Antibody Fv design against a small ubiquitin-related modifier

The target is a small ubiquitin-related modifier (SUMO) from flowering plants (Mesangiospermae).

Target sequence: MSGIPNSEQEETKPSTDQLVHINLKVKDQNQNEVFFRIKRNTQLKKLMTAYCDRQSVDPNTIVFLFDGRRLKETQTPEELDMEDGDEIDAMLHQTGGSTI

Starting Fv, numbered sequentially along each chain: VH: EVQLVESGAEVKKPGSSVKVSCKASGGSFGSHRTSWVRQAPGQGLEWMGGILIRLGTANYAQKFQGRVTITADRSTSTVYMELSGLRSEDTAVYYCARRDREISGGALGLWGRGTLVTVSS VL: QSVLTQPPSASGTPGQRVTISCSGSSSNWYLVNVYWYQQLPGTAPKLLIYRNNERPSGVPDRFSGSKSGTSASLAISGLRSEDEADYYCATDDFDSPNTVFGGGTKLTVL

Folding the sequences together gives this model.
């Protein structure tokens, strides 16, 4: 049972894996957690944009990691073999300048 | 409780190949990456390569490119590492290690006991 | 590629606090997570610290990790004889799927 209230979209869990939604946790360096529910075939740009908007941070100051590696906006949970409950690290880039 | 069970110790001649297996038992399927890490006697840990089991996508350390092949059988939750062209310096304990789902990133929370491969003439 | 440098050895007496350093040379150091592994003699490595300073379940809180600048530290407080082991830091390479291990630190409890 999905006990977490969603706005207007109740999730159905079809028998096919292609339409399965997963819950992903984004955790920053201060242990703050933000949760997202997305489809496995959705580009992660959607999650990244939503995270930065919710946290009121400049997207250019955040790097997202999964499995220790930098996530790219065009990647999907499916192509990275993400599973329900997986964690993404949000790493704050140096304020005031780029050193990448 | 998930355990990684590796195949038994092997003694090999120079120039031959070895294939070590690593099977997950007693636990959940769903590791995102399984790695092979070796340790020569008295030496440190050396990452050889890894595989995304569900996709079958393998990556290798440059040092082993061309000699190592990592494959997976999802139906048996088993990963294989084959190292060819063996030399005496390949004598080592070969560990498989998997990412625990509760532990982020490339952290290897679950390790096999290791497989000793001895290469001697 | 990243290179992780650790002192080859460290020592302490029971009850002391000891630290083991891990220095990275990559310009991306502040963007990567550091992991620490303990290897007791004759055994497989065991994860002690992930995400720089987090402990898996079952690891005592006398083990702690920190990371700043281009270095990371594993601290062991209340040192015990059973802490005698090899300790490895590790990171994932920022631009490839590779894992990098430090050379290891042999900790001796005197």
């Amino acid at each position: 049972m999905s006990g977490i209230p969603n706005s207007e979209q109740e999730e159905t869990k079809p028998s096919t894996d292609q339409l399965v939604h997963i819950n992903l946790k984004v955790k920053d360096q201060n242990q703050n957690e933000v949760f997202f529910r997305i489809k496995r075939n959705t580009q992660l740009k959607k999650l990244m944009t939503a995270y930065c908007d919710r946290q009121s941070v400049d997207p250019n100051t955040i790097v997202f990691l999964f499995d220790g590696r930098r996530l790219k906006e065009t990647q999907t949970p499916e192509e990275l073999d993400m599973e329900d409950g997986d964690e993404i690290d949000a790493m704050l880039h140096q304020t005031g300048g780029s050193t990448i | 409780e998930v355990q990684l069970v590796e195949s038994g110790a092997e003694v090999k001649k120079p120039g031959s190949s070895v294939k070590v297996s690593c099977k997950a038992s007693g636990g959940s399927f769903g590791s995102h990456r399984t790695s092979w890490v070796r340790q020569a006697p008295g030496q440190g840990l050396e990452w050889m390569g890894g595989i995304l089991i569900r996709l079958g996508t393998a990556n290798y350390a440059q040092k082993f490119q061309g000699r190592v092949t990592i494959t997976a059988d999802r139906s048996t939750s088993t990963v294989y590492m084959e190292l060819s062209g063996l030399r005496s310096e390949d004598t080592a304990v070969y560990y498989c290690a998997r990412r625990d789902r509760e532990i982020s990133g490339g952290a290897l929370g679950l390790w096999g006991r290791g497989t000793l491969v001895t290469v001697s003439s | 590629q990243s290179v992780l440098t650790q002192p080859p050895s460290a020592s302490g007496t029971p009850g002391q606090r000891v630290t083991i350093s891990c220095s990275g040379s990559s310009s991306n150091w502040y963007l990567v997570n550091v992991y620490w592994y303990q290897q007791l003699p004759g055994t497989a490595p065991k994860l002690l610290i992930y995400r720089n300073n987090e402990r898996p379940s079952g690891v005592p809180d006398r083990f702690s990790g920190s990371k700043s600048g281009t270095s990371a530290s594993l601290a062991i407080s209340g040192l015990r004889s059973e802490d005698e082991a090899d300790y490895y830091c590790a990171t994932d390479d920022f631009d490839s799927p590779n894992t990098v291990f430090g050379g290891g630190t042999k900790l001796t409890v005197l």

All structures and binding outcomes here come from prediction, and none has been measured.

1. The first candidate combines heavy-chain L55F in CDR-H2 with heavy-chain R99G in CDR-H3, and predicted binding is weaker. One replacement enlarges a hydrophobic side chain and the other removes a positive charge. Neither this candidate nor the starting Fv has a reliable placement on the target, so contacts offer no explanation.

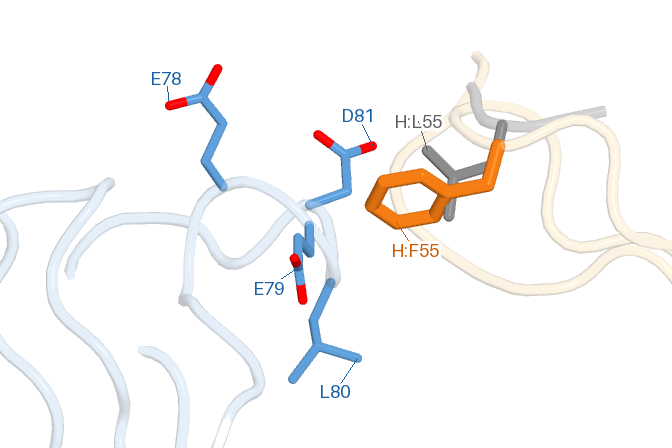
Heavy-chain L55F near target E78, E79, L80 and D81, with the old binder laid onto the new pose, the old side chain gray, the new one orange and the target blue. Only one of the repeated predictions is pictured each time, with dashes for its possible hydrogen bonds; the text goes by what most predictions agree on, which may be fewer bonds.

2. Heavy-chain R54S (CDR-H2) and R101N (CDR-H3) are together predicted to be harmful. The binding mode remains uncertain. Giving up two arginines may be costly against a target rich in acidic residues.

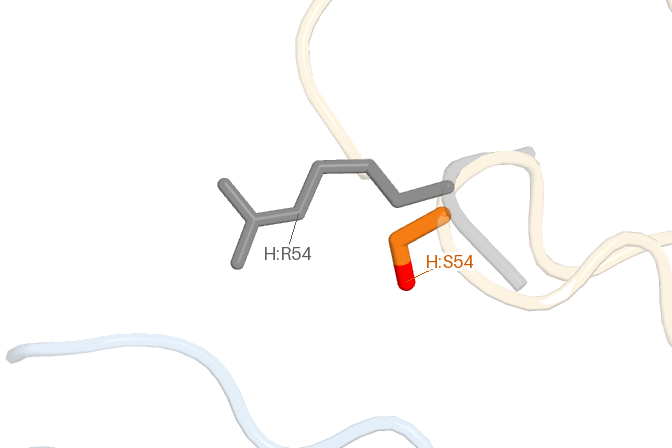
Heavy-chain R54S, with the old binder laid onto the new pose and no target residue near enough to draw.

3. With heavy-chain R99G and light-chain N33L (CDR-L1), predicted affinity is lower. Again there are no dependable contacts. Both candidates containing R99G fall behind, which casts suspicion on it, although each also carries another replacement.

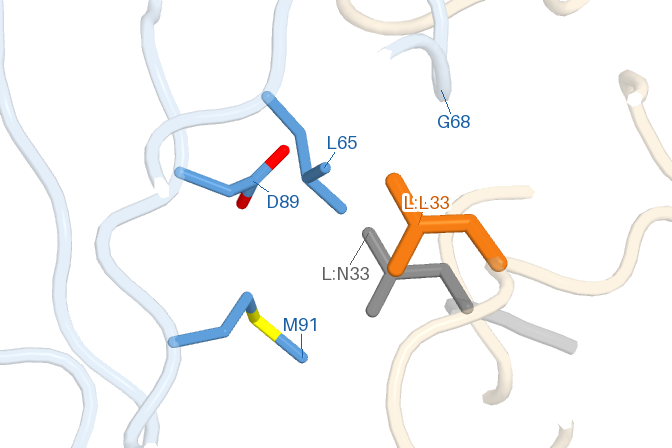
Light-chain N33L beside target L65, G68, D89 and M91.

4. Pairing heavy-chain L55F with light-chain Y30D (CDR-L1) is predicted to be harmless, though no gain. One aromatic ring is added and another gives way to an acid, without the Fv settling on a site. The parent sequence stays as it is.

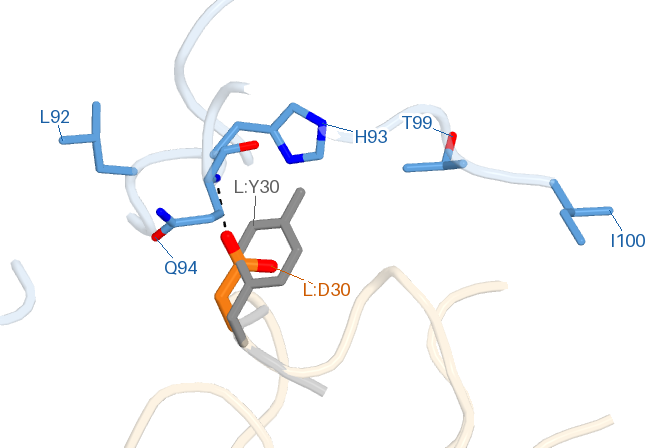
Light-chain Y30D with target L92, H93, Q94, T99 and I100.

5. Heavy-chain R101T plus light-chain D93H (CDR-L3) is expected to reduce affinity. The pair removes one charge of each sign, and the placement is too uncertain to show which matters.

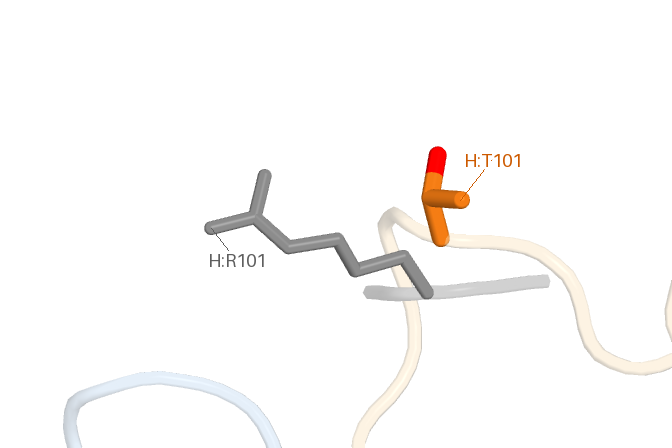
Heavy-chain R101T, with the old binder laid onto the new pose and no target residue within drawing range.

6. The candidate with heavy-chain G105H (CDR-H3) and light-chain E54N (CDR-L2) has weaker predicted binding. Histidine adds bulk where glycine leaves the loop flexible, but no trustworthy pose is available to test that explanation.

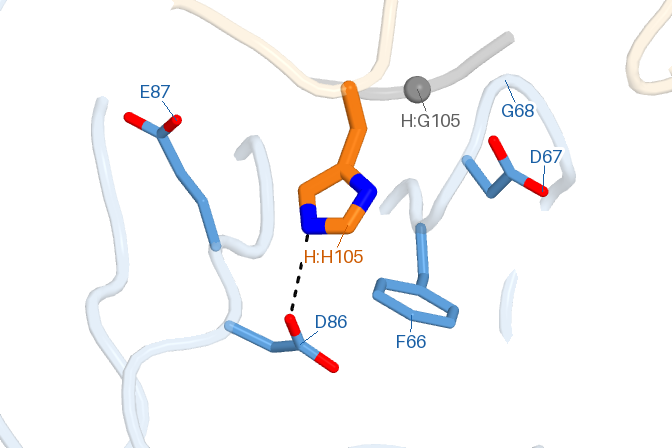
Heavy-chain G105H near target F66, D67, G68, D86 and E87.

7. Light-chain R51Y (CDR-L2) and S96N (CDR-L3) are predicted to be harmful as a pair. Another arginine is lost, and the Fv still has no clear docking position, so the cause is open.

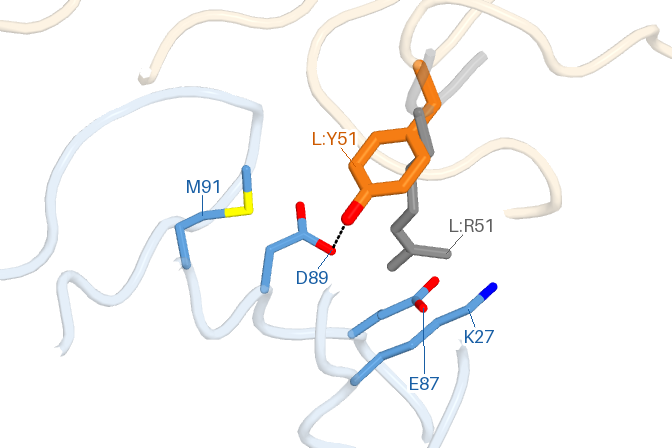
Light-chain R51Y with target K27, E87, D89 and M91.

8. With heavy-chain E102G (CDR-H3) and light-chain L31F (CDR-L1), the modelled interface improves. A credible pose now appears, in which light-chain F31 rests against target V63 and H93. The broad ring plausibly suits this exposed patch at the edge of the target's sheet. Heavy-chain G102 makes no lasting contact, but shedding an acid may ease repulsion, so the credit cannot be divided. Both replacements enter the parent sequence.

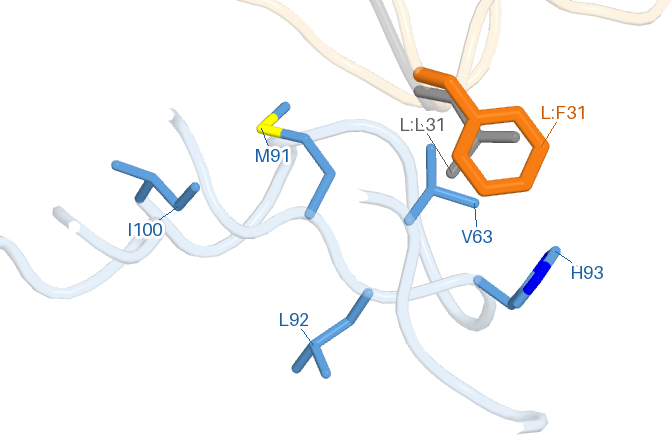
Light-chain L31F beside target V63, M91, L92, H93 and I100.

9. Heavy-chain G105S and light-chain D92N (CDR-L3) are expected to enhance affinity. Light-chain D92 only grazes target D67 and G68, whereas N92 hydrogen-bonds to the D67 backbone and packs against target R69. A neutral amide probably fits beside D67 better than a second acid. Heavy-chain S105, like the glycine, merely brushes this loop. The pose shifts: heavy-chain R99 takes over from R101 in a salt bridge with target D86, heavy-chain S31 bonds to target D81, and light-chain F94 meets target L65. Both replacements are carried forward.

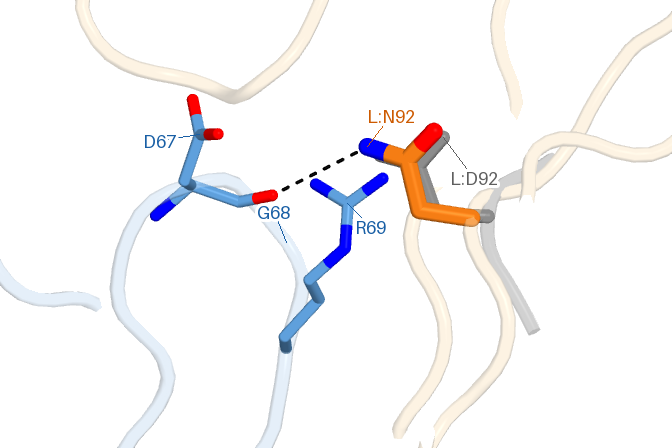
Light-chain D92N at target D67, G68 and R69.

10. Heavy-chain S31K (CDR-H1) with light-chain D93Q leaves predicted affinity about the same. Heavy-chain S31 hydrogen-bonds to target D81 and E83, while the lysine only lies against E83 and forms no salt bridge. Light-chain position 93 goes from faint contact with target G68 and R69 to nothing steady. A positive charge near acids is evidently no guarantee of a gain, and the pair is not kept.

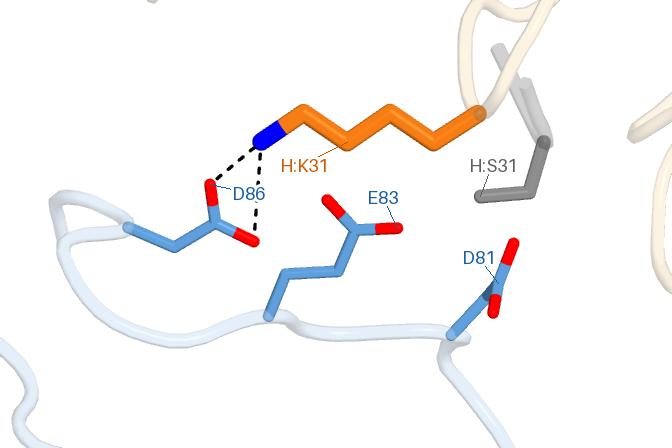
Heavy-chain S31K near target D81, E83 and D86.

11. When light-chain F31N and N33S are combined, the modelled interface deteriorates. F31 covers target V63, M91 and H93, but asparagine only skims that area. Serine also loses the hydrogen bond from light-chain N33 to target D89. These smaller polar side chains probably leave the hydrophobic face of the sheet poorly covered.

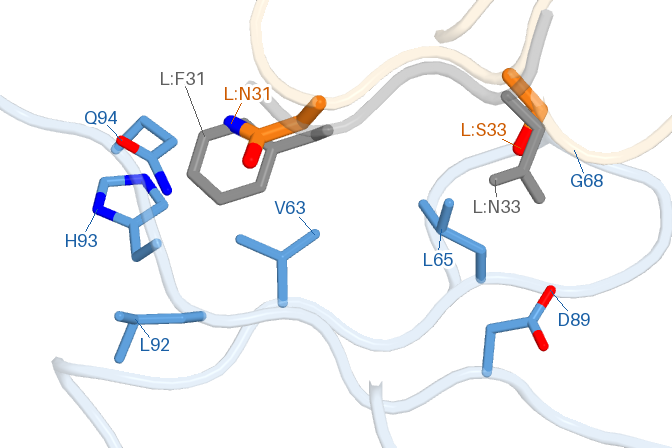
Light-chain F31N and N33S with target V63, L65, G68, D89, L92, H93 and Q94.

12. Light-chain F31W and N98L (CDR-L3) are predicted to be harmless, with no clear benefit. Tryptophan keeps the phenylalanine's contacts and adds target L92, suggesting that either ring can serve. Light-chain N98 scarcely reaches target R69; L98 bonds to it through its backbone, while the equivalent bond from light-chain P97 disappears. The parent sequence is retained.

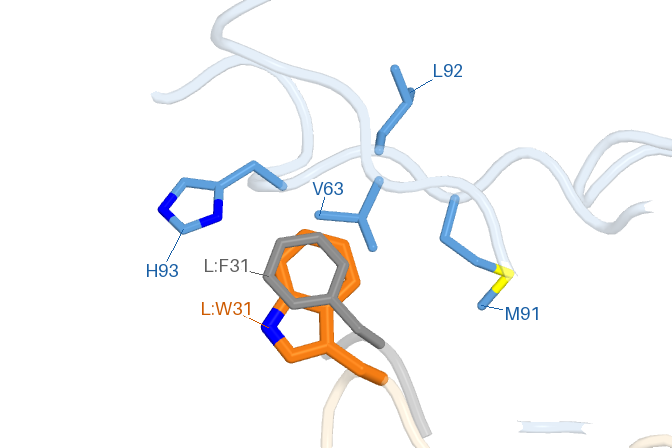
Light-chain F31W against target V63, M91, L92 and H93.

13. For heavy-chain H32R (CDR-H1) with light-chain N33F, predicted binding is stronger. Heavy-chain H32 has no stable contact, but arginine forms salt bridges with target E83 and D86 and hydrogen-bonds to the backbone of target D81. It displaces the bonds that heavy-chain S31 and R99 make with these acids. Light-chain F33 trades a hydrogen bond to target D89 for packing across L65, D89 and M91, extending the aromatic cover beside light-chain F31. Heavy-chain S105 also gains a backbone-to-backbone bond with target G68. Either replacement could account for the gain, and both join the parent sequence.

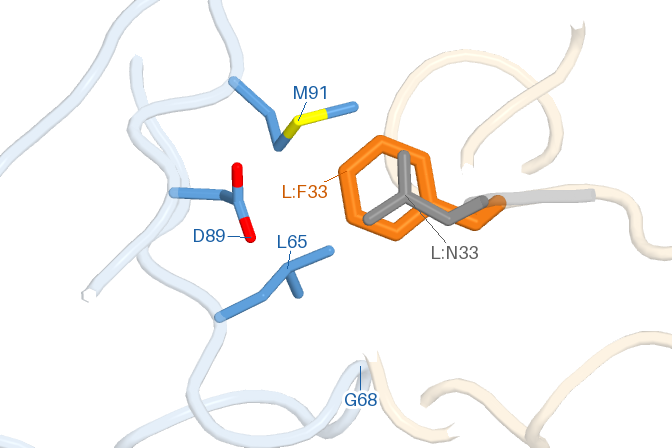
Light-chain N33F over target L65, G68, D89 and M91.

14. Light-chain P97F and T99I, both in CDR-L3, are expected to reduce affinity sharply. In the parent sequence, the P97 backbone and T99 both hydrogen-bond to target R69. F97 only packs against it, and I99, lacking a hydroxyl, loses contact. Heavy-chain R32 also loses its bridge to target D86. New contacts from light-chain F94 to target L65 and R70 apparently cannot make up for the broken polar network.

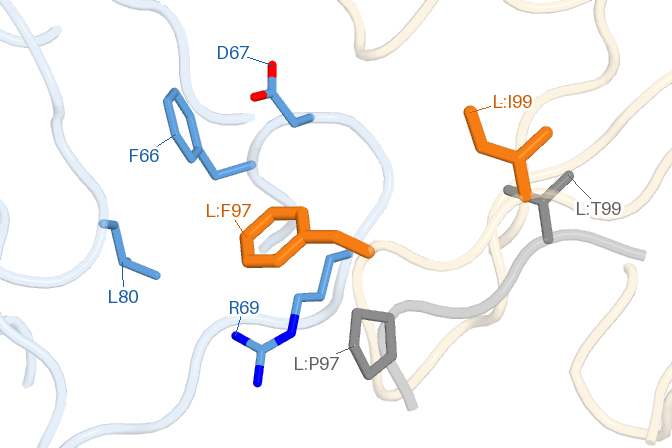
Light-chain P97F and T99I near target F66, D67, R69 and L80.

15. Predicted affinity is lower with heavy-chain R32S and S105L. Serine makes none of the arginine's contacts with target D81, E83 and D86. Leucine loses the backbone bond to target G68 and only grazes D67, perhaps being too bulky for the turn. Heavy-chain R99 and R101 pick up salt bridges with target D67 and E83, but these seem insufficient.

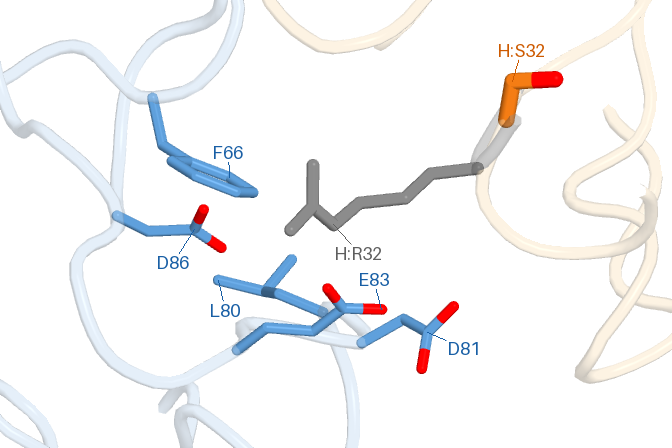
Heavy-chain R32S with target F66, L80, D81, E83 and D86.

16. Heavy-chain G106E (CDR-H3) together with light-chain T99I is predicted to be very harmful. The glutamate keeps the glycine's backbone bond to target D67 and reaches R69 for a salt bridge, but puts its charge next to D67. Light-chain I99 again lacks the hydrogen bond to target R69. The pose shifts, and heavy-chain S105 loses its bond to target G68. Both large drops include T99I, which points to the threonine's hydroxyl as important.

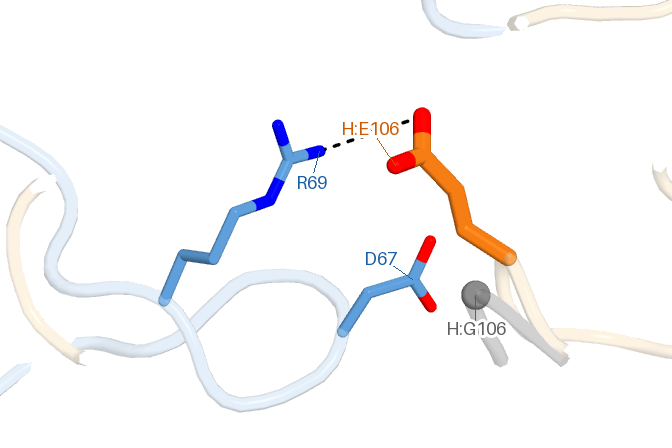
Heavy-chain G106E by target D67 and R69, with the old binder laid onto the new pose.

17. With heavy-chain I53P (CDR-H2) and light-chain P97F, the modelled interface deteriorates. Heavy-chain position 53 has no steady contact either way, so any effect of proline is presumably on loop shape. Light-chain F97 here keeps the backbone bond to target R69 and adds packing on L80. However, heavy-chain R33 and S105 and light-chain Y30 lose their contacts with target R69, G68 and H93, respectively. The drop is milder than in candidate 14, consistent with T99I contributing there.

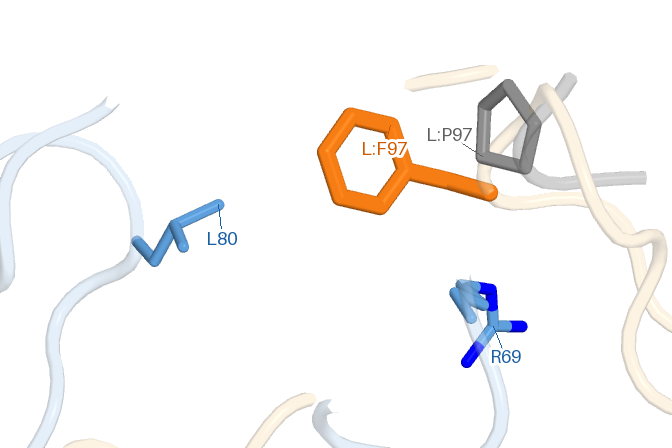
Light-chain P97F beside target R69 and L80.

18. Heavy-chain G106E and light-chain N98D give weaker predicted binding. Light-chain position 98 has no stable contact before or after. Heavy-chain E106 retains the backbone bond to target D67 but now sits near target D89, and the bond from heavy-chain S105 to target G68 is lost again. In both of its candidates the glutamate lands beside an acid, so repulsion is a likely cost.

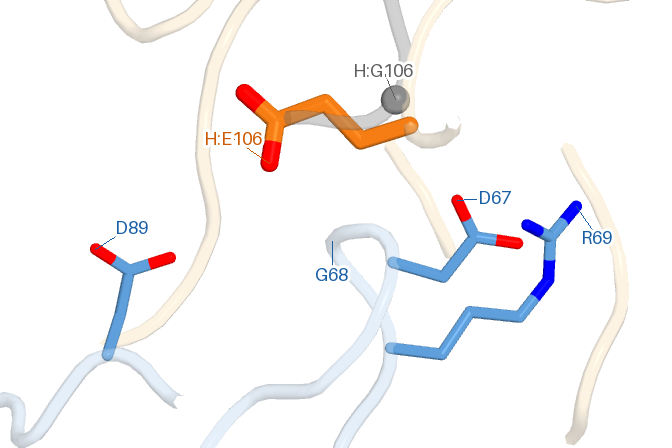
Heavy-chain G106E among target D67, G68, R69 and D89.

Candidate 13 is the best overall, with a confidently modelled interface and far stronger predicted binding than the starting Fv. It carries heavy-chain H32R, E102G and G105S and light-chain L31F, N33F and D92N.

Final sequence: VH: EVQLVESGAEVKKPGSSVKVSCKASGGSFGSRRTSWVRQAPGQGLEWMGGILIRLGTANYAQKFQGRVTITADRSTSTVYMELSGLRSEDTAVYYCARRDRGISSGALGLWGRGTLVTVSS VL: QSVLTQPPSASGTPGQRVTISCSGSSSNWYFVFVYWYQQLPGTAPKLLIYRNNERPSGVPDRFSGSKSGTSASLAISGLRSEDEADYYCATNDFDSPNTVFGGGTKLTVL

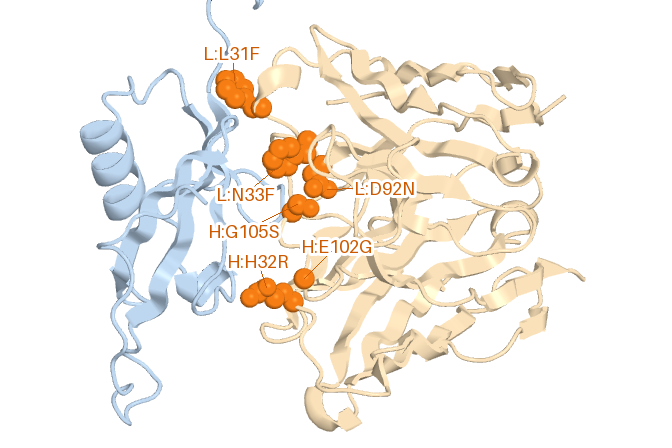
The final complex, with the target pale blue, the binder pale orange and side chains that differ from the start as orange spheres.

The predictions favor aromatic side chains over target V63, L65, M91 and H93: phenylalanine or tryptophan at light-chain 31 and phenylalanine at 33, flanked by light-chain Y30 and F94. For the acidic surface they favor arginines, with heavy-chain R32 at target E83 and D86, heavy-chain R54 at D81 and light-chain R51 at E87 and D89.

At the target's D67–R70 loop, the models favor small residues and hydrogen-bonding partners. Heavy-chain S105 and G106 bind through their backbones, light-chain N92, T99 and the P97 backbone hold target R69, and light-chain D95 pairs with target R70. Although every replacement is tested in a pair, the predictions argue against small polar residues at light-chain 31 and 33, removing the arginine at heavy-chain 32, bulk at heavy-chain 105 or light-chain 97, an acid at heavy-chain 106 and, above all, losing the hydroxyl at light-chain 99.